Researcher: The starting design is a 65-residue helical minibinder against large ribosomal subunit protein uL11 from Cereibacter sphaeroides.

Target: MAKKIIGSLKLQVKAGQANPSPPVGPALGQRGLNIMAFVKEFNAKTADLEPGTPTPVIITYYQDKSFSLELKTPPASFLLKKAAGLAPVGKRNRPKGSAKPGREVAGTVAVAQIRKIAEAKMKDLNANDVEAAMQIILGSAKSCGIEVKG

Starting binder: GEEEYFENLLEQGKEFAEEAIEKREEKDLRLLIEFFRWLIEEARGASPEFYEKFREMAREKLRRI

Co-folded model of the target and the binder:
Amino acid sequence: MAKKIIGSLKLQVKAGQANPSPPVGPALGQRGLNIMAFVKEFNAKTADLEPGTPTPVIITYYQDKSFSLELKTPPASFLLKKAAGLAPVGKRNRPKGSAKPGREVAGTVAVAQIRKIAEAKMKDLNANDVEAAMQIILGSAKSCGIEVKG
Amino acid sequence: GEEEYFENLLEQGKEFAEEAIEKREEKDLRLLIEFFRWLIEEARGASPEFYEKFREMAREKLRRI
Repeated sequence: MAKKIIGSLKLQVKAGQANPSPPVGPALGQRGLNIMAFVKEFNAKTADLEPGTPTPVIITYYQDKSFSLELKTPPASFLLKKAAGLAPVGKRNRPKGSAKPGREVAGTVAVAQIRKIAEAKMKDLNANDVEAAMQIILGSAKSCGIEVKG
Repeated sequence: GEEEYFENLLEQGKEFAEEAIEKREEKDLRLLIEFFRWLIEEARGASPEFYEKFREMAREKLRRI
């Protein structure tokens, strides 16, 4: 008899960098799940990813308090910003209050890069072919202020 | 309640500490430190009155380690 599913939860955790801090500790602790077992498993499963990559994970937990992890691909915005050479998160190294006219943080990506991102995310997208997936990624690029050349 | 929540977490911490000490893996020891740092911060966030109770609970739970 298969284990009975009690519920599931979604978290976004940096690859290789899971630890007991929020949001991991409170989310798992409130459900009585073993926090350190999750941290060890997540970090092991993401060991081959670039450290710090934002990784969505679906945690399905069972009546006996065991759980299963399903890792998802990184967000399209993260992949696009990385492809465009933009800083993923954080401040620019500029004096405060000295806004340059180039507040336009628009980066540029090639169509070939859009195709690569779409192919990588196909498993997580509700798209039947690469062209449909590329349209979804292009929408994300527009939302991020990233122009496409090619 | 809060007391049951922290009691369960202290039990997890005790079990993890025993495993980490037995295996002597540096990564596990570092995670143990991060676990208790987080737990202490959580208890401090609850209330000053509860934090004193939390310290008593932790002292009892970890007495043999």

How does it sit?

Modeller: The structures and binding outcomes here are all computed, not measured. On binder helix 2, Leu31, Phe35 and Trp38 cover a nonpolar target patch that includes Pro20, Pro22, Gly25, Pro26, Ile35, Met36 and Val39. On helix 1, Tyr5 lies against target Gly29 and Gln30, Gln12 hydrogen-bonds to the backbone of target Leu33 and Ile35, and Phe16 meets target Met36. Binder Glu19 and Asp28 form salt bridges with target Lys40, which also has binder Lys23 nearby. This design is the first reference, and each step mutates the current reference.

Researcher: What does Leu10Tyr do?

Modeller: Predicted binding is weaker. Leu10, on helix 1, has no lasting target contact, and the mutant cannot be placed reliably. The larger ring may disturb the binder's own packing.

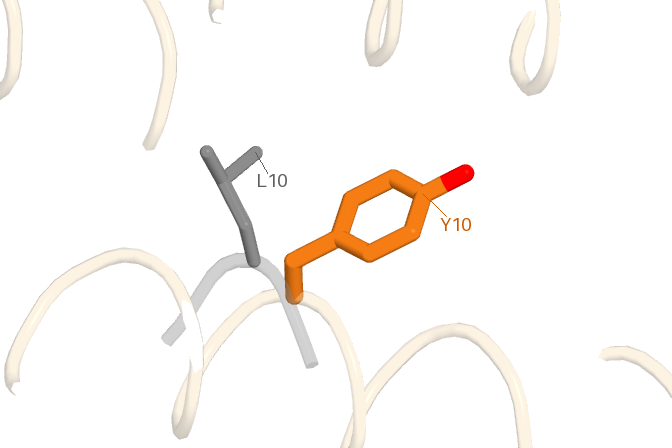
Binder mutation Leu10Tyr, with the old side chain gray and the new one orange; target residues, blue in close-ups, are too distant to appear. These views use one predicted model apiece and draw its polar contacts as dashes; the text follows the consensus of the predictions, so the two can differ.

Researcher: And Lys27Glu/Ala46Pro?

Modeller: A large predicted loss. Neither Lys27 on helix 2 nor Ala46 in a loop steadily touches the target, yet the binding arrangement becomes uncertain. The charge reversal or proline's backbone constraint could be responsible.

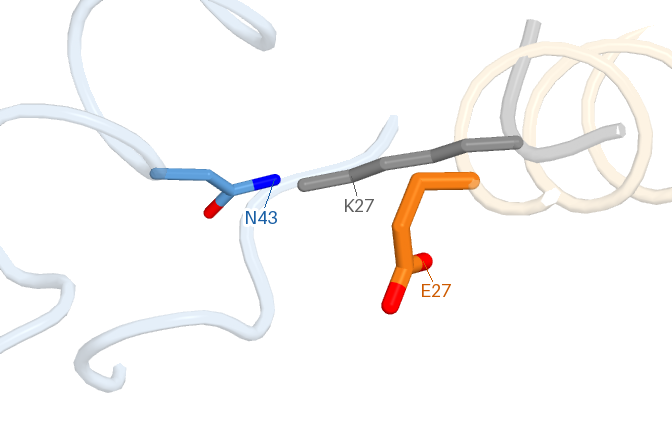
Lys27Glu with target Asn43.

Researcher: What about Gln12Thr/Trp38Glu?

Modeller: The calculation strongly disfavors it, and no dependable pose emerges. Threonine is probably too short for Gln12's hydrogen bonds, while glutamate puts a charge where Trp38 covered the target's prolines. Their effects cannot be separated.

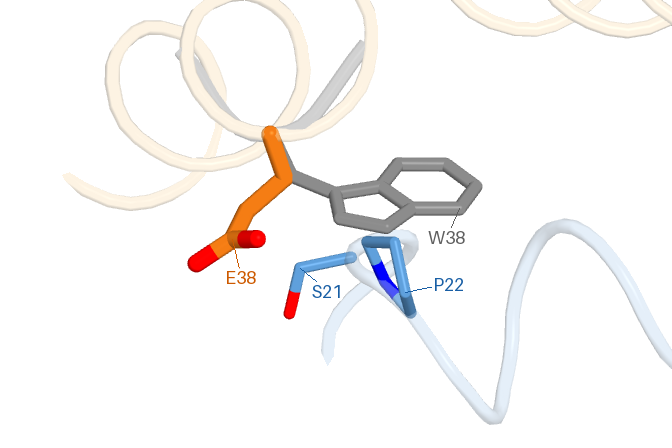
Trp38Glu with target Ser21 and Pro22, the old binder overlaid on the new pose.

Researcher: How does Tyr5Thr fare?

Modeller: It is expected to be a weaker binder. Threonine loses the ring's contacts with target Gly29 and Gln30. New contacts appear elsewhere, but Gln12's hydrogen bond to target Leu33 goes, along with some helix 2 packing. The ring seems to steady the whole arrangement.

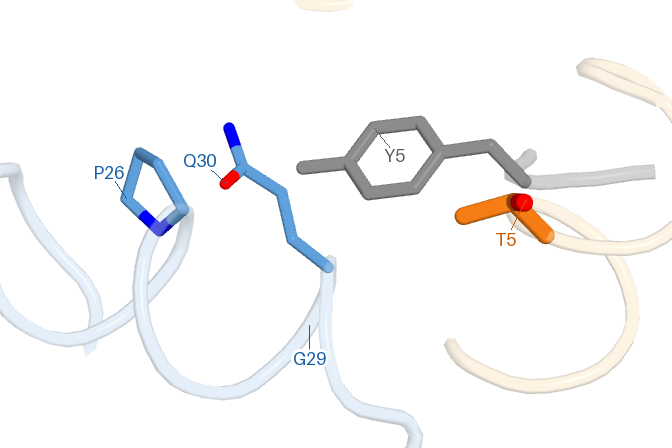
Tyr5Thr with target Pro26, Gly29 and Gln30.

Researcher: What happens with Glu34Met?

Modeller: Predicted binding is stronger, and this becomes the reference. Glu34, on helix 2, only grazes target Pro20, whereas methionine rests against both Asn19 and Pro20. A flexible nonpolar chain plausibly suits that proline ring better than a carboxylate.

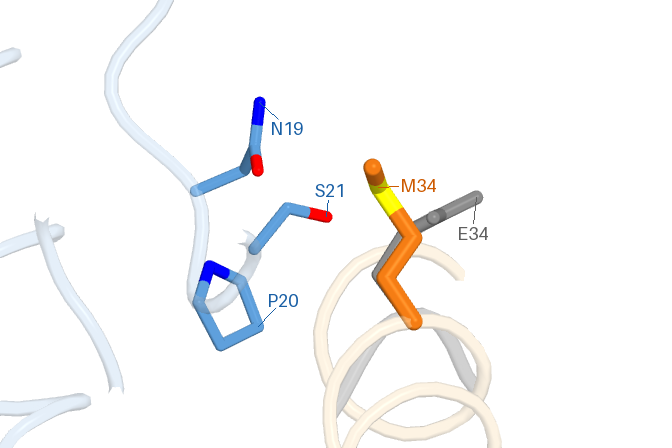
Glu34Met with target Asn19, Pro20 and Ser21.

Researcher: And Glu11Arg?

Modeller: Predicted binding is essentially unchanged, so the reference stays. Neither side chain engages the target from this helix 1 position, which may be why reversing the charge matters little.

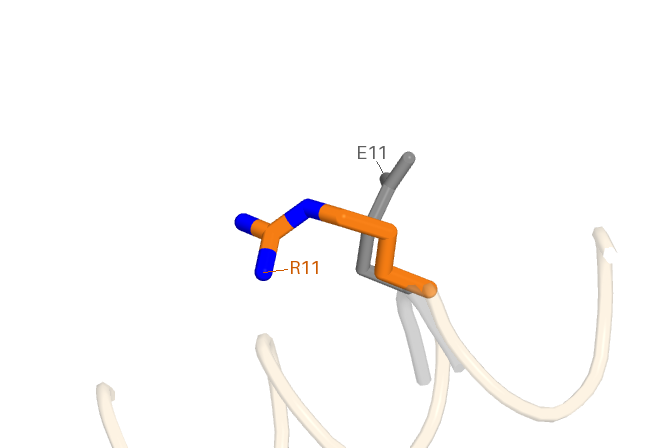
Glu11Arg, with no target residue near enough to draw.

Researcher: What comes of Tyr5Asn/Asp28Thr?

Modeller: It is expected to be a much weaker binder, and its placement is unreliable. It removes both the ring lying on target Gly29 and Gln30 and a salt bridge to target Lys40. Either loss could contribute.

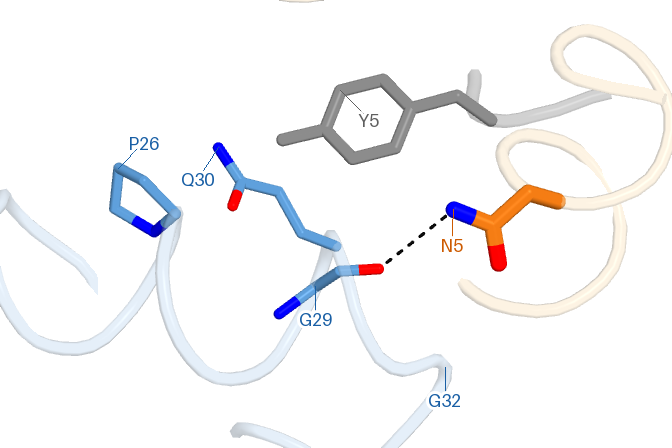
Tyr5Asn with target Pro26, Gly29, Gln30 and Gly32.

Researcher: How about Glu11Gln/Met34Glu?

Modeller: A predicted loss. Binder position 11 stays off the interface, while glutamate at 34 keeps target Asn19 but loses Pro20. Undoing the earlier methionine gain is the likely cause.

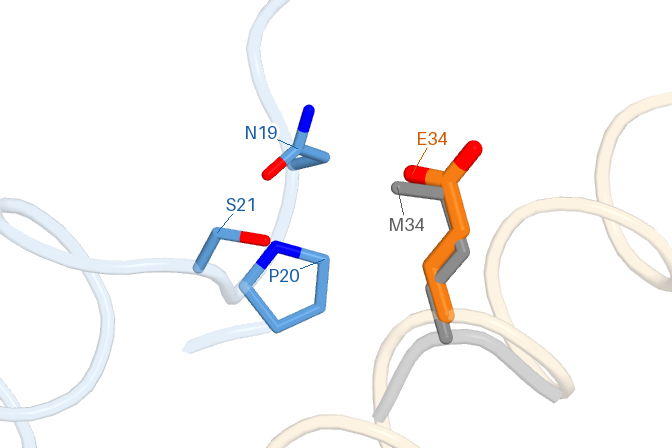
Met34Glu with target Asn19, Pro20 and Ser21.

Researcher: And Asn8His/Trp38Met?

Modeller: The calculation has no clear preference, and the reference stands. Either residue at binder position 8 only brushes target Gly32. Met38 keeps target Gly25 and Pro26 but gives up Ser21, Pro22 and Ile35, while binder Glu42 gains contact with Pro26. A smaller nonpolar residue seems tolerable at 38, at least alongside His8.

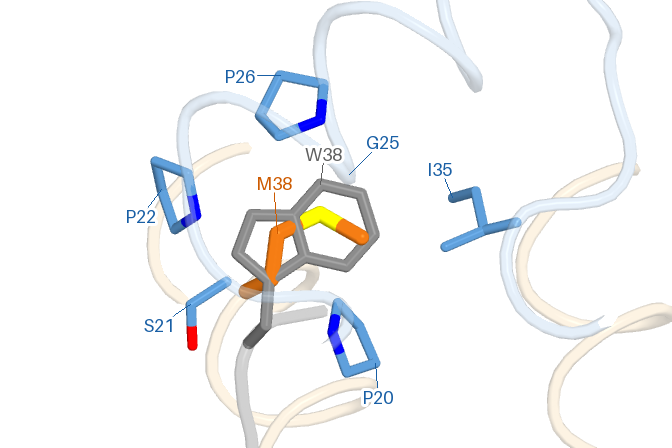
Trp38Met with target Pro20, Ser21, Pro22, Gly25, Pro26 and Ile35.

Researcher: What does Phe35Trp do?

Modeller: It is disfavored by the calculation. Both rings contact target Pro20, Ile35 and Met36, but binder Leu31 loses target Val39. The extra bulk reaches nothing new and may displace its neighbor.

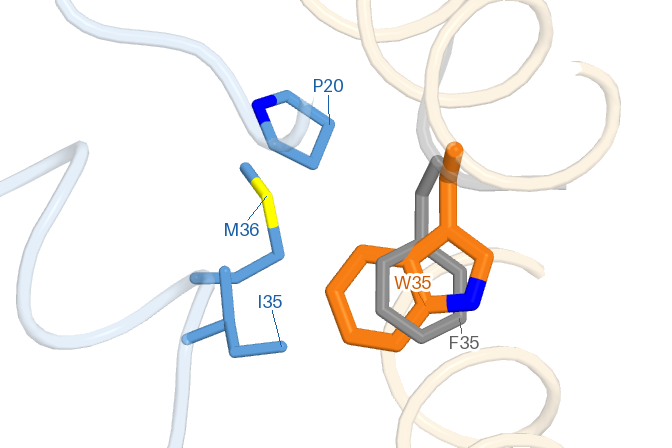
Phe35Trp with target Pro20, Ile35 and Met36.

Researcher: What about Glu2Pro/Glu52Arg?

Modeller: A slight predicted gain, and both mutations enter the reference. Position 2 starts helix 1 and position 52 lies on helix 3. Neither holds a target contact before or after, so contacts do not explain the result.

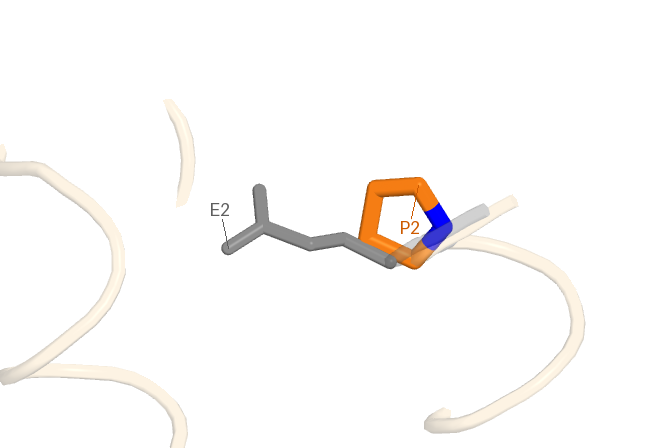
Glu2Pro, with no target residue close enough to show.

Researcher: How does Phe16Trp/Met34Gln fare?

Modeller: Predicted binding is far weaker, with no trustworthy pose. In the reference, Phe16 lies against target Met36 and Lys40, and Met34 against target Asn19 and Pro20. Tryptophan may crowd the first site, and glutamine may be too polar for the second.

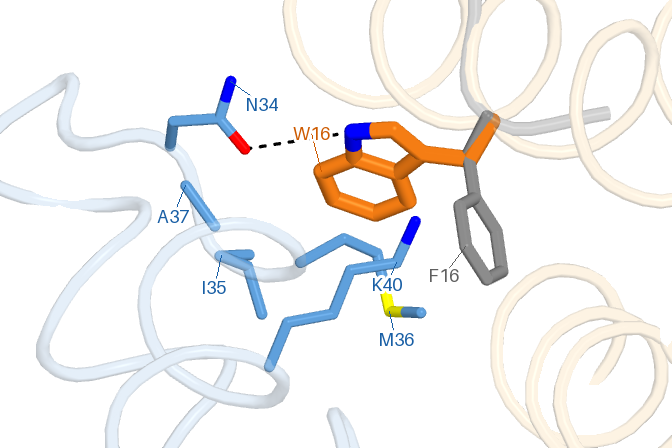
Phe16Trp with target Asn34, Ile35, Met36, Ala37 and Lys40.

Researcher: And Leu9Trp?

Modeller: A large predicted loss. Leu9, on helix 1, only skims target Gly29 and Ile35, and the mutant has no well-defined placement. Light contact need not mean spare room, and tryptophan probably does not fit.

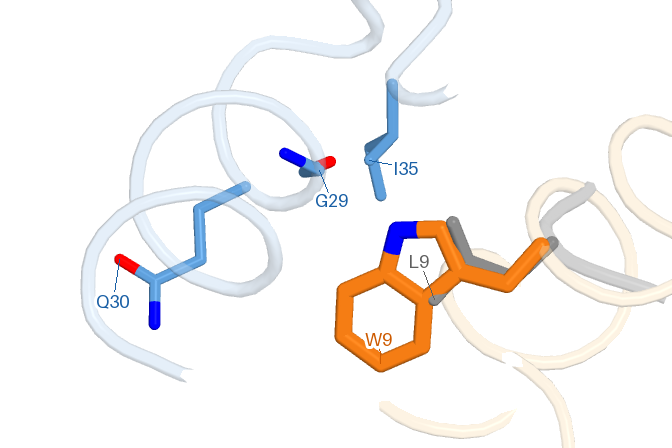
Leu9Trp with target Gly29, Gln30 and Ile35.

Researcher: What happens with Trp38Phe?

Modeller: It is favored by the calculation and becomes the reference. Phenylalanine keeps target Pro22, Gly25 and Pro26, and trades Ile35 for Pro20. Binder Tyr5 picks up target Gln30, and binder Leu31 exchanges target Asn19 for Pro20 and Lys40. The smaller ring may let the helices settle differently.

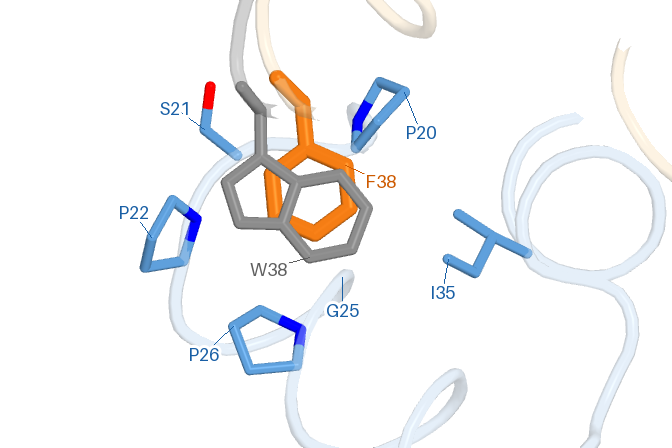
Trp38Phe with target Pro20, Ser21, Pro22, Gly25, Pro26 and Ile35.

Researcher: And the step with Lys27Glu/Phe38Trp?

Modeller: Predicted binding is weaker. Glu27 makes no stable target contact. Tryptophan reverses the contact changes just described, and binder Lys23 comes near the like charge of target Lys40. The return to tryptophan could account for the loss, leaving Glu27's role unclear.

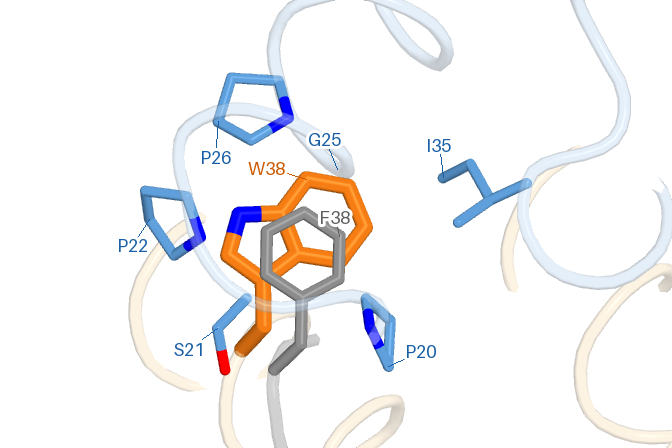
Phe38Trp with target Pro20, Ser21, Pro22, Gly25, Pro26 and Ile35.

Researcher: What about Glu15Asp/Met34Glu?

Modeller: The calculation disfavors it. Position 15, on helix 1, has no steady target partner either way. Glu34 keeps target Pro20 but loses Asn19, and among other shifts binder Tyr5 and Phe16 lose target Gln30 and Lys40, respectively. This fits a preference for Met34, though Asp15 may contribute.

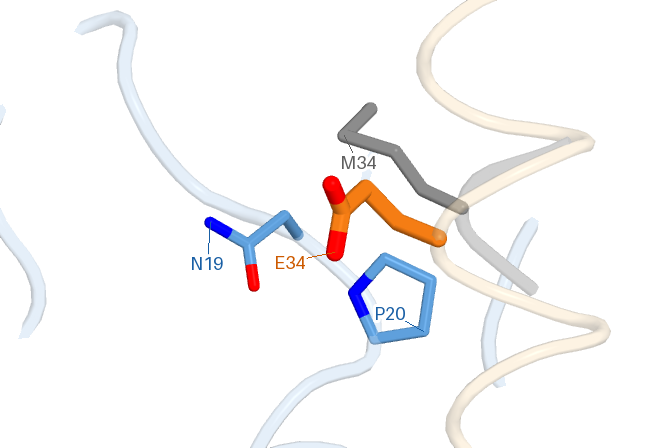
Met34Glu with target Asn19 and Pro20.

Researcher: What comes of Phe38Trp/Glu49Lys?

Modeller: It is expected to be a stronger binder and becomes the reference. Trp38 gains target Ser21 and Ile35 while losing Pro20, and binder Leu31 moves from target Pro20 and Lys40 to Asn19. Binder Glu19 forms a salt bridge with target Lys40, although binder Lys23 also sits close to that lysine. Lys49, on helix 3, is the only difference from the earlier Trp38 reference that phenylalanine improved on, so it appears responsible. It has no steady target contact, so its effect is presumably indirect.

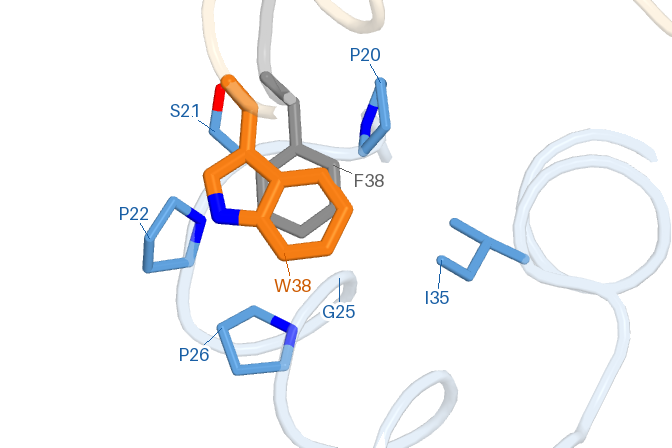
Phe38Trp with target Pro20, Ser21, Pro22, Gly25, Pro26 and Ile35.

Researcher: How does Met34Ser fare?

Modeller: A predicted loss. Serine still touches target Pro20 but not Asn19. Binder Trp38 gains target Pro20, while Leu31 loses target Asn19 and Phe16 loses target Lys40. A short polar side chain probably covers this site less well.

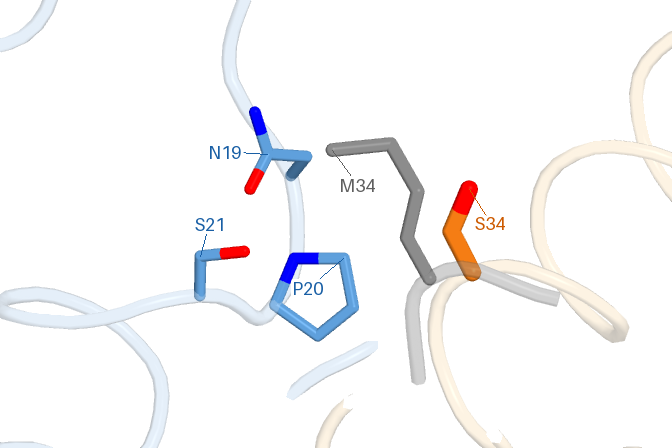
Met34Ser with target Asn19, Pro20 and Ser21.

Researcher: And Trp38Tyr?

Modeller: Predicted binding is weaker. Tyrosine trades target Ser21 and Ile35 for Pro20, and binder Phe16 loses target Lys40. It touches the same residues phenylalanine did, so its hydroxyl may suit this nonpolar patch poorly, though the two were tried in different references.

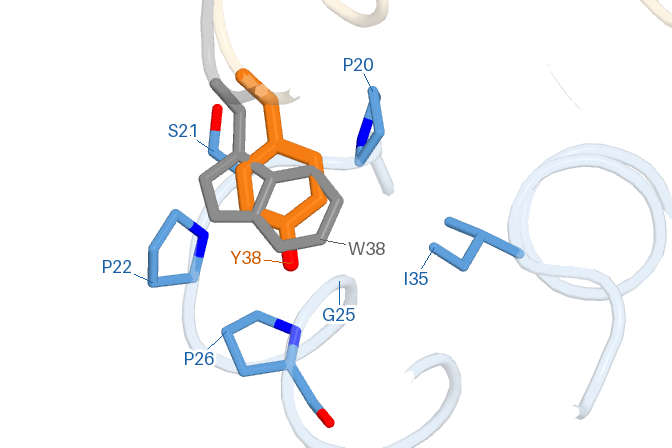
Trp38Tyr with target Pro20, Ser21, Pro22, Gly25, Pro26 and Ile35.

Researcher: Which design is best overall?

Modeller: The one carrying Glu2Pro/Glu34Met/Glu49Lys/Glu52Arg, with tryptophan back at 38. Its predicted binding is far stronger than the starting design's, and its interface is modelled with confidence.

Final binder: GPEEYFENLLEQGKEFAEEAIEKREEKDLRLLIMFFRWLIEEARGASPKFYRKFREMAREKLRRI

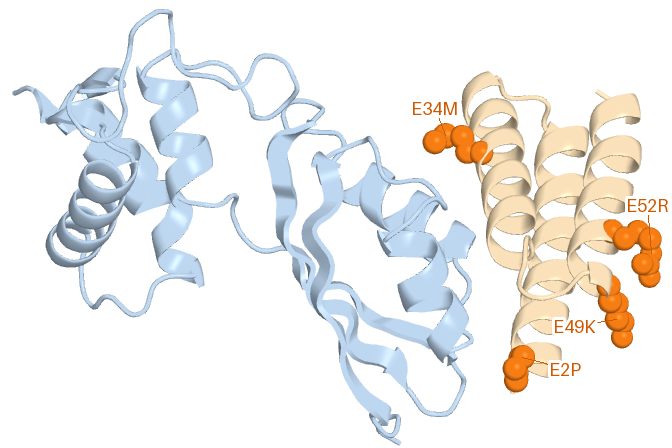
The final complex, with the target pale blue, the binder pale orange and side chains that differ from the start as orange spheres.

Researcher: What does this target want from a binder?

Modeller: The predictions favor nonpolar cover from helix 2 over the target's prolines, Ile35 and Met36. That means leucine at binder position 31, methionine at 34, phenylalanine at 35, and tryptophan or phenylalanine at 38. The favored designs also keep Tyr5 against target Gly29 and Gln30, Gln12 bonded to the target backbone, Phe16 on target Met36, and the acidic Glu19 and Asp28 beside target Lys40. Away from the interface, they favor Lys49 and, slightly, Pro2 together with Arg52.

They disfavor extra bulk at binder positions 9, 10 and 35, a small polar residue at 5, glutamate or serine at 34, and tyrosine at 38. Glutamate at 38, tryptophan at 16, proline at 46, and removal of Gln12 or Asp28 also warrant caution, although their large predicted losses come only from paired mutations.